Mutating a nanobody against a DUF1858 protein

The target is a DUF1858 domain-containing protein from Lachnospiraceae.

Target sequence: MADVTKDMKISDILALNELIAPFLMQNGMGCVSCAASQAESLEEACEAHGIDVDDLTEDLNDVLREYREIQEASQNA

Starting nanobody, numbered sequentially along the chain: QVQLQESGGGSVQAGGSLRLSCVASGSTSSILRMDWYRQAPGKQRELVAGILVEDFEYYGDFVKGRFTISRDNAKNTVYLQMDSLKPEDTAVYYCAAKSSRSHGPRQEYWGHGTQVTVSS

Backbone model:
């Protein structure tokens, strides 16, 4: 799956995988739906919440990579 | 920076049940994934079950509905309920955690393991 970048809109990022919303909330984005409804980029939302966008972007891509690895492992039984 | 401690292992007869616990301590907010693995003598370590992020659970094919993973959100503790145990389930069971790469170079943590022995 394509990687997340800081200039992507929150709404587009959320559509990539169902785990992203709970992960963003865990990392201090208290109202993910608010950021999505305001058409904010990941960078804009991170600035609004005082979050380091580079760290969060890397973490999001880690979640997606782990998800892909788990799905691949289930096929290699 | 993350420390994992397993408990709950022991000996049971085939058909019995055990519940394993793994308590995480330290920098636990960085943890993305918590897994149970097992390794029997002469075999490679294999995935038993895991949880990614909040509630995405997954199981190794050999589990076939016999084991259930769960988490206590308040205590950074993951449980593995093992039912209908078979002698081939005999192994050392390890708790493992993966943290995000933004938290430095160390991304994978392992417990010391707990022995599970199933006698026929």

All structures and binding effects here are computed; none has been measured.

Q: The binder's Phe56 touches target Leu19, Tyr67 and Ile70, and its Tyr58 also meets Ile70. Its Ser100 and Ser102 hydrogen-bond to target Asp59. What does F56W+Y58L+S100D+S102L do?

A: Predicted affinity decreases sharply, and no reliable pose emerges. Placing Asp100 near an acidic target residue may cause repulsion, but no single mutation can be blamed.

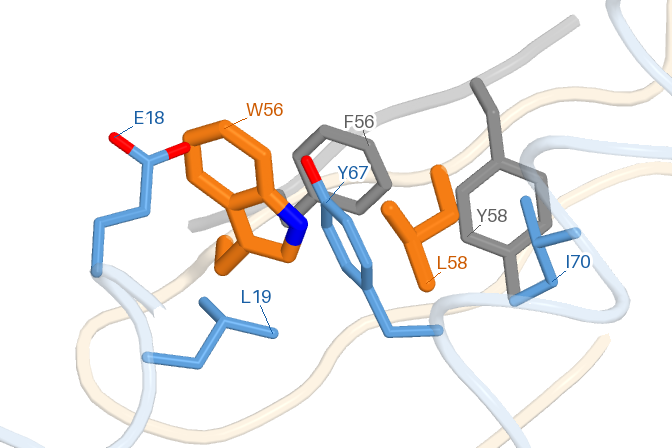
F56W+Y58L beside target Leu19, Tyr67 and Ile70, with old side chains gray, new ones orange and target residues blue. In every panel, a dashed line is a polar contact in that particular model; the discussion ignores those that don't recur across predictions.

Q: What about F56G alone, removing the ring that lies against target Leu19, Tyr67 and Ile70?

A: It is predicted to be very damaging, leaving the binding mode uncertain. Glycine cannot cover this hydrophobic patch and may also loosen the CDR2 loop.

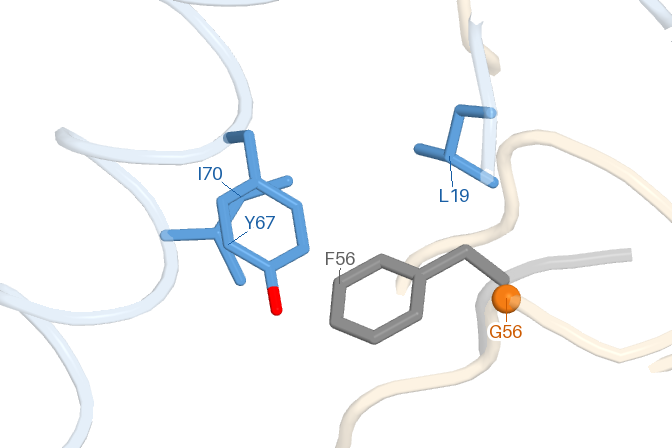
F56G laid onto the earlier pose, near target Leu19, Tyr67 and Ile70.

Q: Binder Tyr58 touches target Ile70, while binder Arg101 meets target Glu58 and salt-bridges Asp62, close to the like-charged Arg65. How does Y58G+R101Y fare?

A: This candidate ranks far lower and cannot be placed reliably. Losing the hydrophobic contact and salt bridge probably outweighs any relief from repulsion.

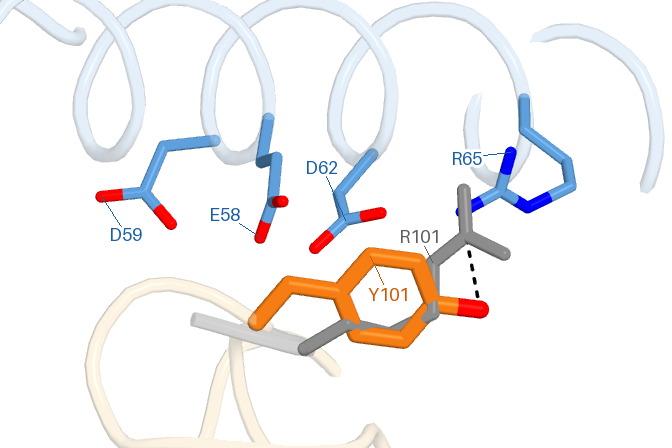
R101Y among target Glu58, Asp62 and Arg65.

Q: Lys98 in the binder's CDR3 forms salt bridges with target Glu66 and Glu69. What follows from K98R?

A: It is expected to enhance affinity, and this candidate becomes the working design. Arg98 keeps the bridges and also rests against Glu66, perhaps because its broad guanidinium group fits these acids better.

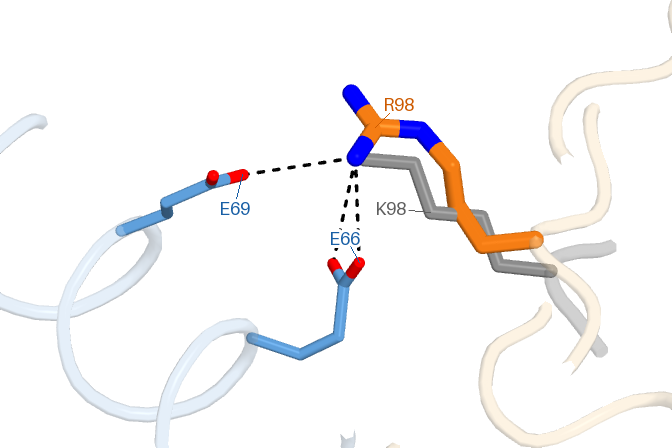
K98R with target Glu66 and Glu69.

Q: Binder Arg33 pairs with target Glu66, binder Val53 and Phe56 cover the patch around target Leu19, and binder Ser102 hydrogen-bonds to target Asp59. What happens with R33K+V53N+F56H+S102A?

A: The set is predicted to weaken binding greatly, with no dependable pose. Polar groups facing a hydrophobic patch are one plausible cause.

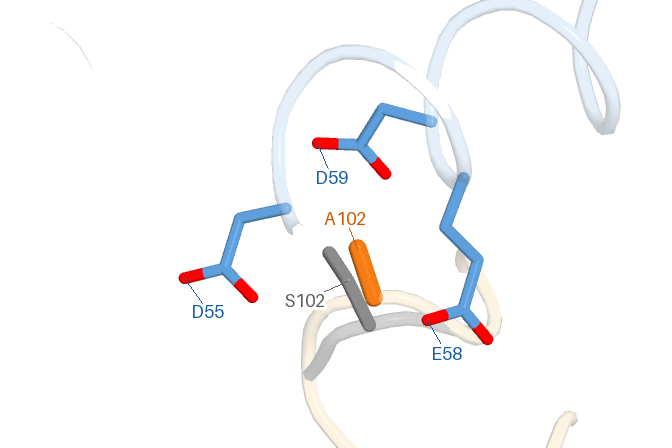
S102A near target Asp55, Glu58 and Asp59.

Q: Besides bonding to Asp59, binder Ser102 touches target Asp55 and Glu58. Does S102R suit these acids?

A: Predicted affinity decreases. Arg102 does form salt bridges with target Asp55 and Asp59, and other polar contacts appear, but binder Leu32 and Val53 lose target Phe23. That hydrophobic loss may outweigh the gains.

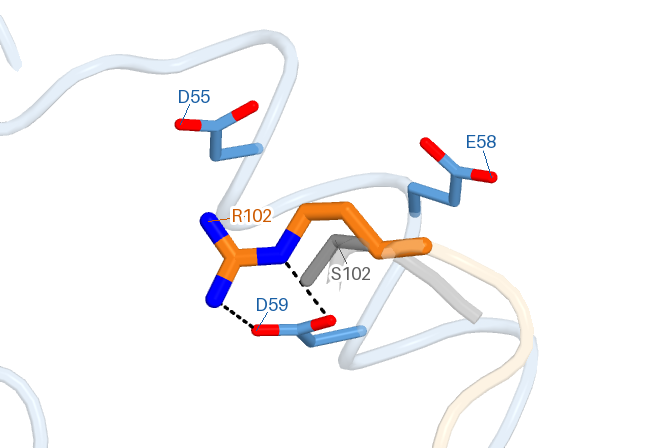
S102R beside target Asp55, Glu58 and Asp59.

Q: Binder Val53 touches target Leu19, Phe23 and Val63, binder Tyr58 meets target Ile70, and binder Ser100 and Ser102 bond to target Asp59. Where does V53I+Y58F+S100Y+S102R rank?

A: It ranks higher and becomes the working design. Ile53 and Phe58 keep their predecessors' partners, Arg102 again bridges target Asp55 and Asp59, and Tyr100 spreads across target Phe23, Asp59, Asp62 and Val63. Since S102R alone ranks lower, the gain seems to need its companions, possibly the new ring reaching Phe23.

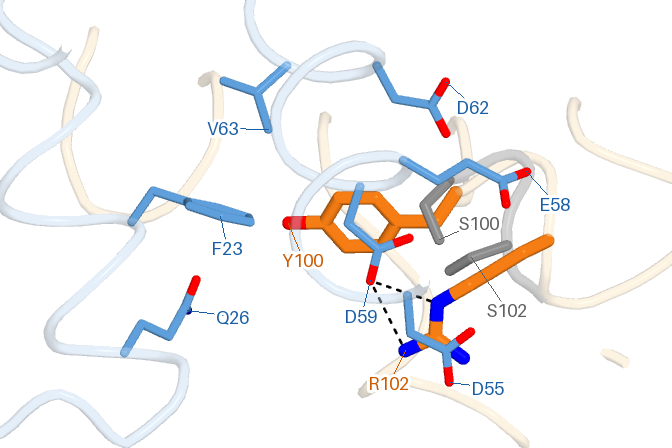
S100Y+S102R with target Phe23, Asp55, Asp59, Asp62 and Val63.

Q: Binder Leu52 sits against target Leu19, Glu66, Tyr67 and Ile70, and binder Arg101 has a backbone hydrogen bond with target Asp62. What does L52I+R101P bring?

A: The pair is expected to reduce affinity severely. Ile52 loses Ile70, Pro101 only grazes target Glu58, and binder Tyr100 leaves target Phe23 and Asp59. Proline, rigid and lacking an amide hydrogen, may distort CDR3, though its effect is not isolated.

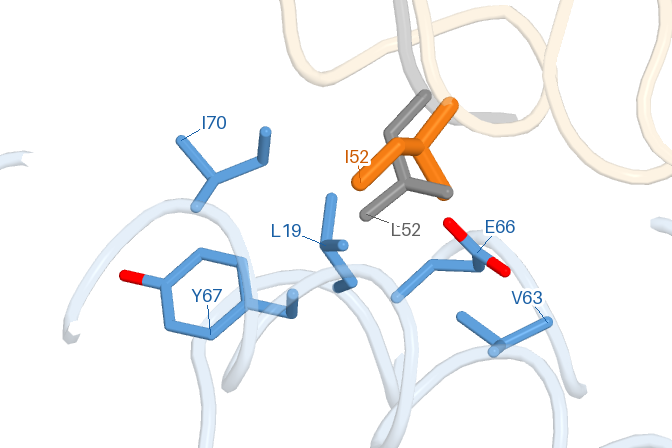
L52I among target Leu19, Glu66, Tyr67 and Ile70.

Q: Binder Tyr100 spans target Phe23, Asp59, Asp62 and Val63. How does Y100I compare?

A: It ranks far lower. Ile100 reaches only Asp59, suggesting that this site needs the reach and flat face of a ring as well as hydrophobicity.

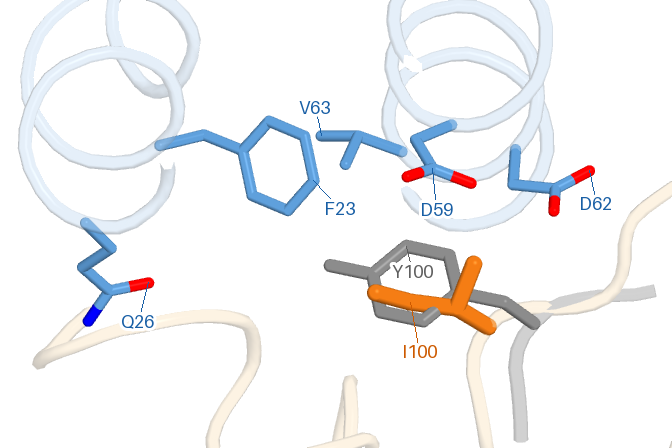
Y100I near target Phe23, Asp59, Asp62 and Val63.

Q: Binder Phe56 and Phe58 cover target Leu19, Tyr67 and Ile70, while binder Tyr100 and Arg101 meet around target Asp62. What of F56R+F58L+Y100K+R101K?

A: Predicted affinity decreases steeply, and the complex has no trustworthy arrangement. Stripping aromatic rings from the interface probably costs more than extra positive charge recovers, even on an acidic target.

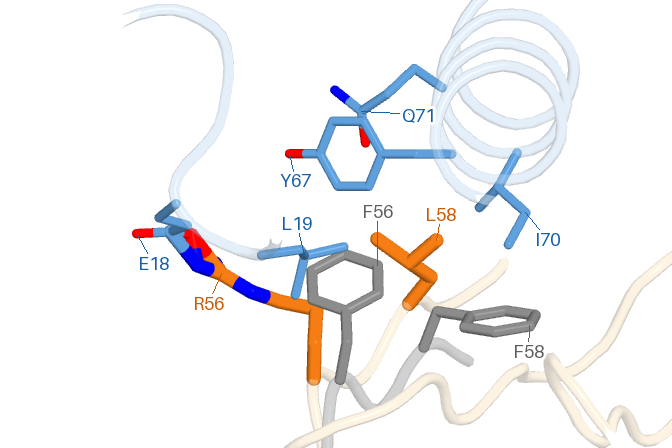
F56R+F58L beside target Leu19, Tyr67 and Ile70.

Q: The binder's own Asp55 has no lasting contact, and its Phe56 touches target Leu19 and Tyr67. What does D55I+F56G do?

A: It is predicted to be highly damaging. Ile55 reaches target Leu19, Phe23 and Val63, but Gly56 holds nothing steadily, and binder Leu52 and Ile53 lose contacts. A hydrophobic neighbour apparently cannot replace the ring.

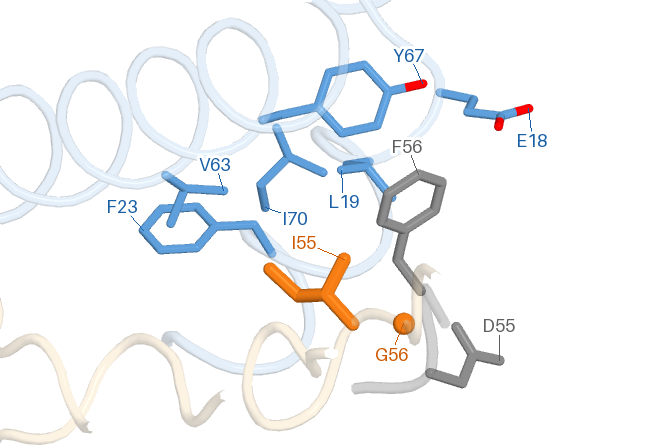
D55I+F56G with target Leu19, Phe23, Val63 and Tyr67.

Q: Leu32 in the binder's CDR1 lies against target Asp62, Val63 and Glu66. How does L32F fare?

A: It is predicted to weaken binding. Phe32 loses Asp62 and, despite some new CDR3 contacts, binder Arg98 loses target Glu69 and binder Tyr100 loses Val63. The larger side chain may displace its neighbours.

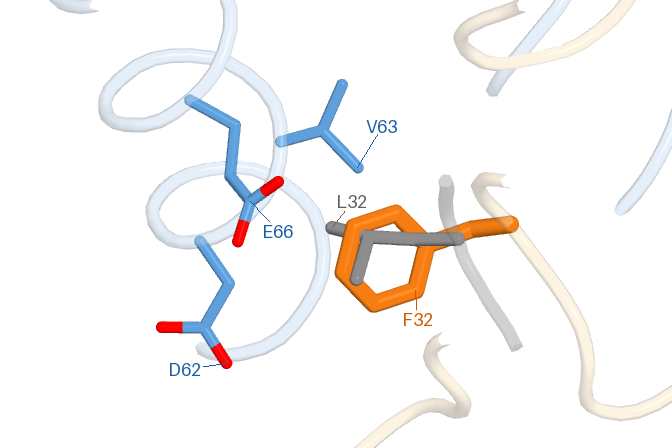
L32F against target Asp62, Val63 and Glu66.

Q: With binder Phe56 on target Leu19 and Tyr67, and binder Arg98 bridging target Glu66 and Glu69, what comes of F56L+R98S?

A: This candidate ranks far lower. Leu56 keeps the ring's partners and adds target Ile70, whereas Ser98 has no stable contact. The missing salt bridges are the likelier cause, although leucine may contribute.

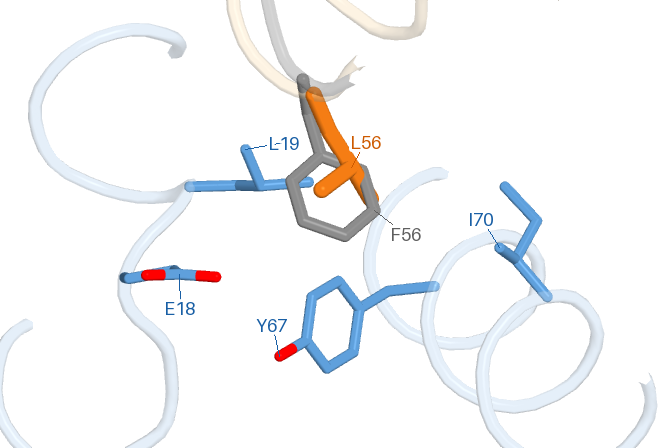
F56L near target Leu19, Tyr67 and Ile70.

Q: Binder Glu54 hydrogen-bonds to target Gln26, and binder Asp55 has no steady partner. What is the effect of E54N+D55I?

A: Predicted affinity increases, and both mutations join the working design. Asn54 makes no lasting contact, Ile55 settles on target Pro22, and binder Ile53 gains a backbone hydrogen bond with Gln26. These contacts may help, as may shedding negative charge near an acidic target.

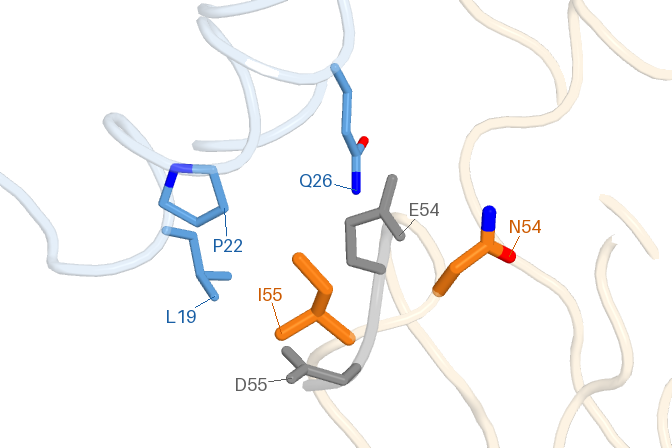
E54N+D55I with target Leu19, Pro22 and Gln26.

Q: Binder His103 has no persistent contact with the target. What does H103Y do?

A: It is predicted to be tolerated, ranking about the same, and the working design keeps histidine. Tyr103 finds no steady partner either, which probably explains the result.

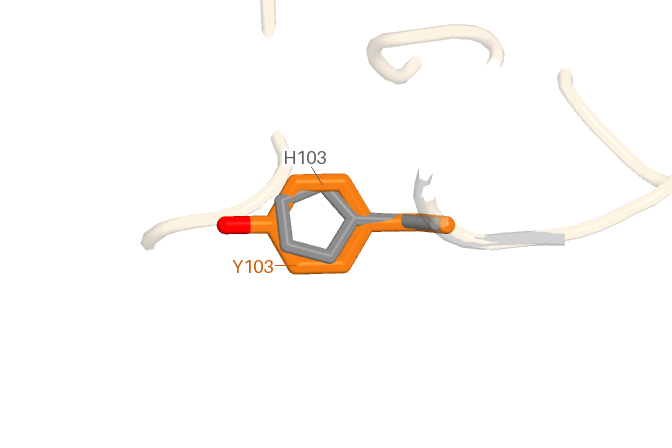
H103Y, with no target residue close enough to draw.

Q: Binder Leu32, Leu52 and Arg98 gather around target Glu66, and binder Arg102 pairs with target Asp55 and Asp59. How does L32R+L52A+R98Y+R102D compare?

A: It is expected to reduce affinity greatly, and no convincing pose is found. Lost salt bridges, lost hydrophobic contact and an aspartate facing acids could all contribute.

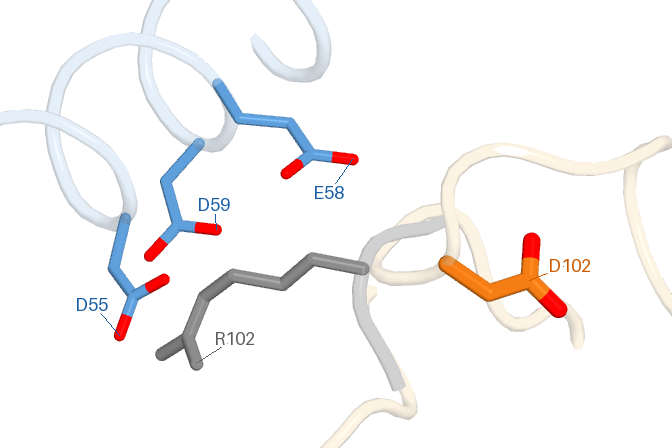
R102D beside target Asp55, Glu58 and Asp59.

The best design carries V53I+E54N+D55I+Y58F+K98R+S100Y+S102R. It ranks far higher than the start, and its interface is predicted with confidence.

Final sequence: QVQLQESGGGSVQAGGSLRLSCVASGSTSSILRMDWYRQAPGKQRELVAGILINIFEFYGDFVKGRFTISRDNAKNTVYLQMDSLKPEDTAVYYCAARSYRRHGPRQEYWGHGTQVTVSS

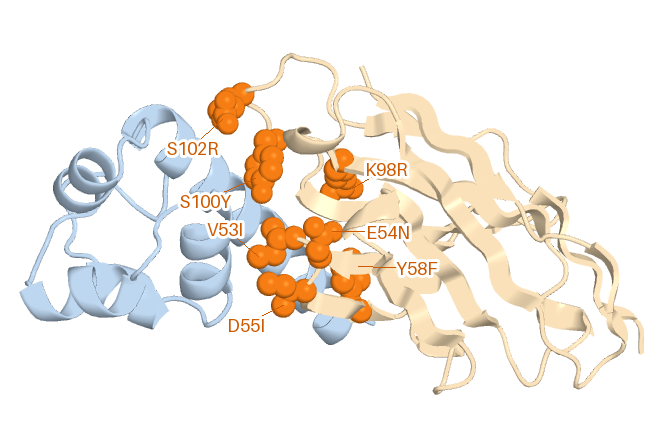
The final complex, with the target pale blue, the binder pale orange and side chains that differ from the start as orange spheres.

The predictions favor a binder that covers the target's hydrophobic helical surface and meets its acids with arginine. In CDR2, that means Phe56 on target Leu19 and Tyr67, supported by nonpolar Leu52, Ile53, Ile55 and Phe58, with positions 54 and 55 uncharged. In CDR3, the ring of Tyr100 reaches target Phe23 and Val63, which isoleucine misses. Binder Arg33 and Arg98 pair with target Glu66, and Arg98 also with Glu69. Binder Arg101 pairs with target Asp62, and binder Arg102 with target Asp55 and Asp59, although Arg102 is favored only alongside other mutations.

The predictions disfavor glycine at binder position 56, isoleucine at 100 and phenylalanine at 32. Less directly, combined mutations argue against losing the positive charge at 98, putting proline at 101, or turning acidic side chains toward the target's acids.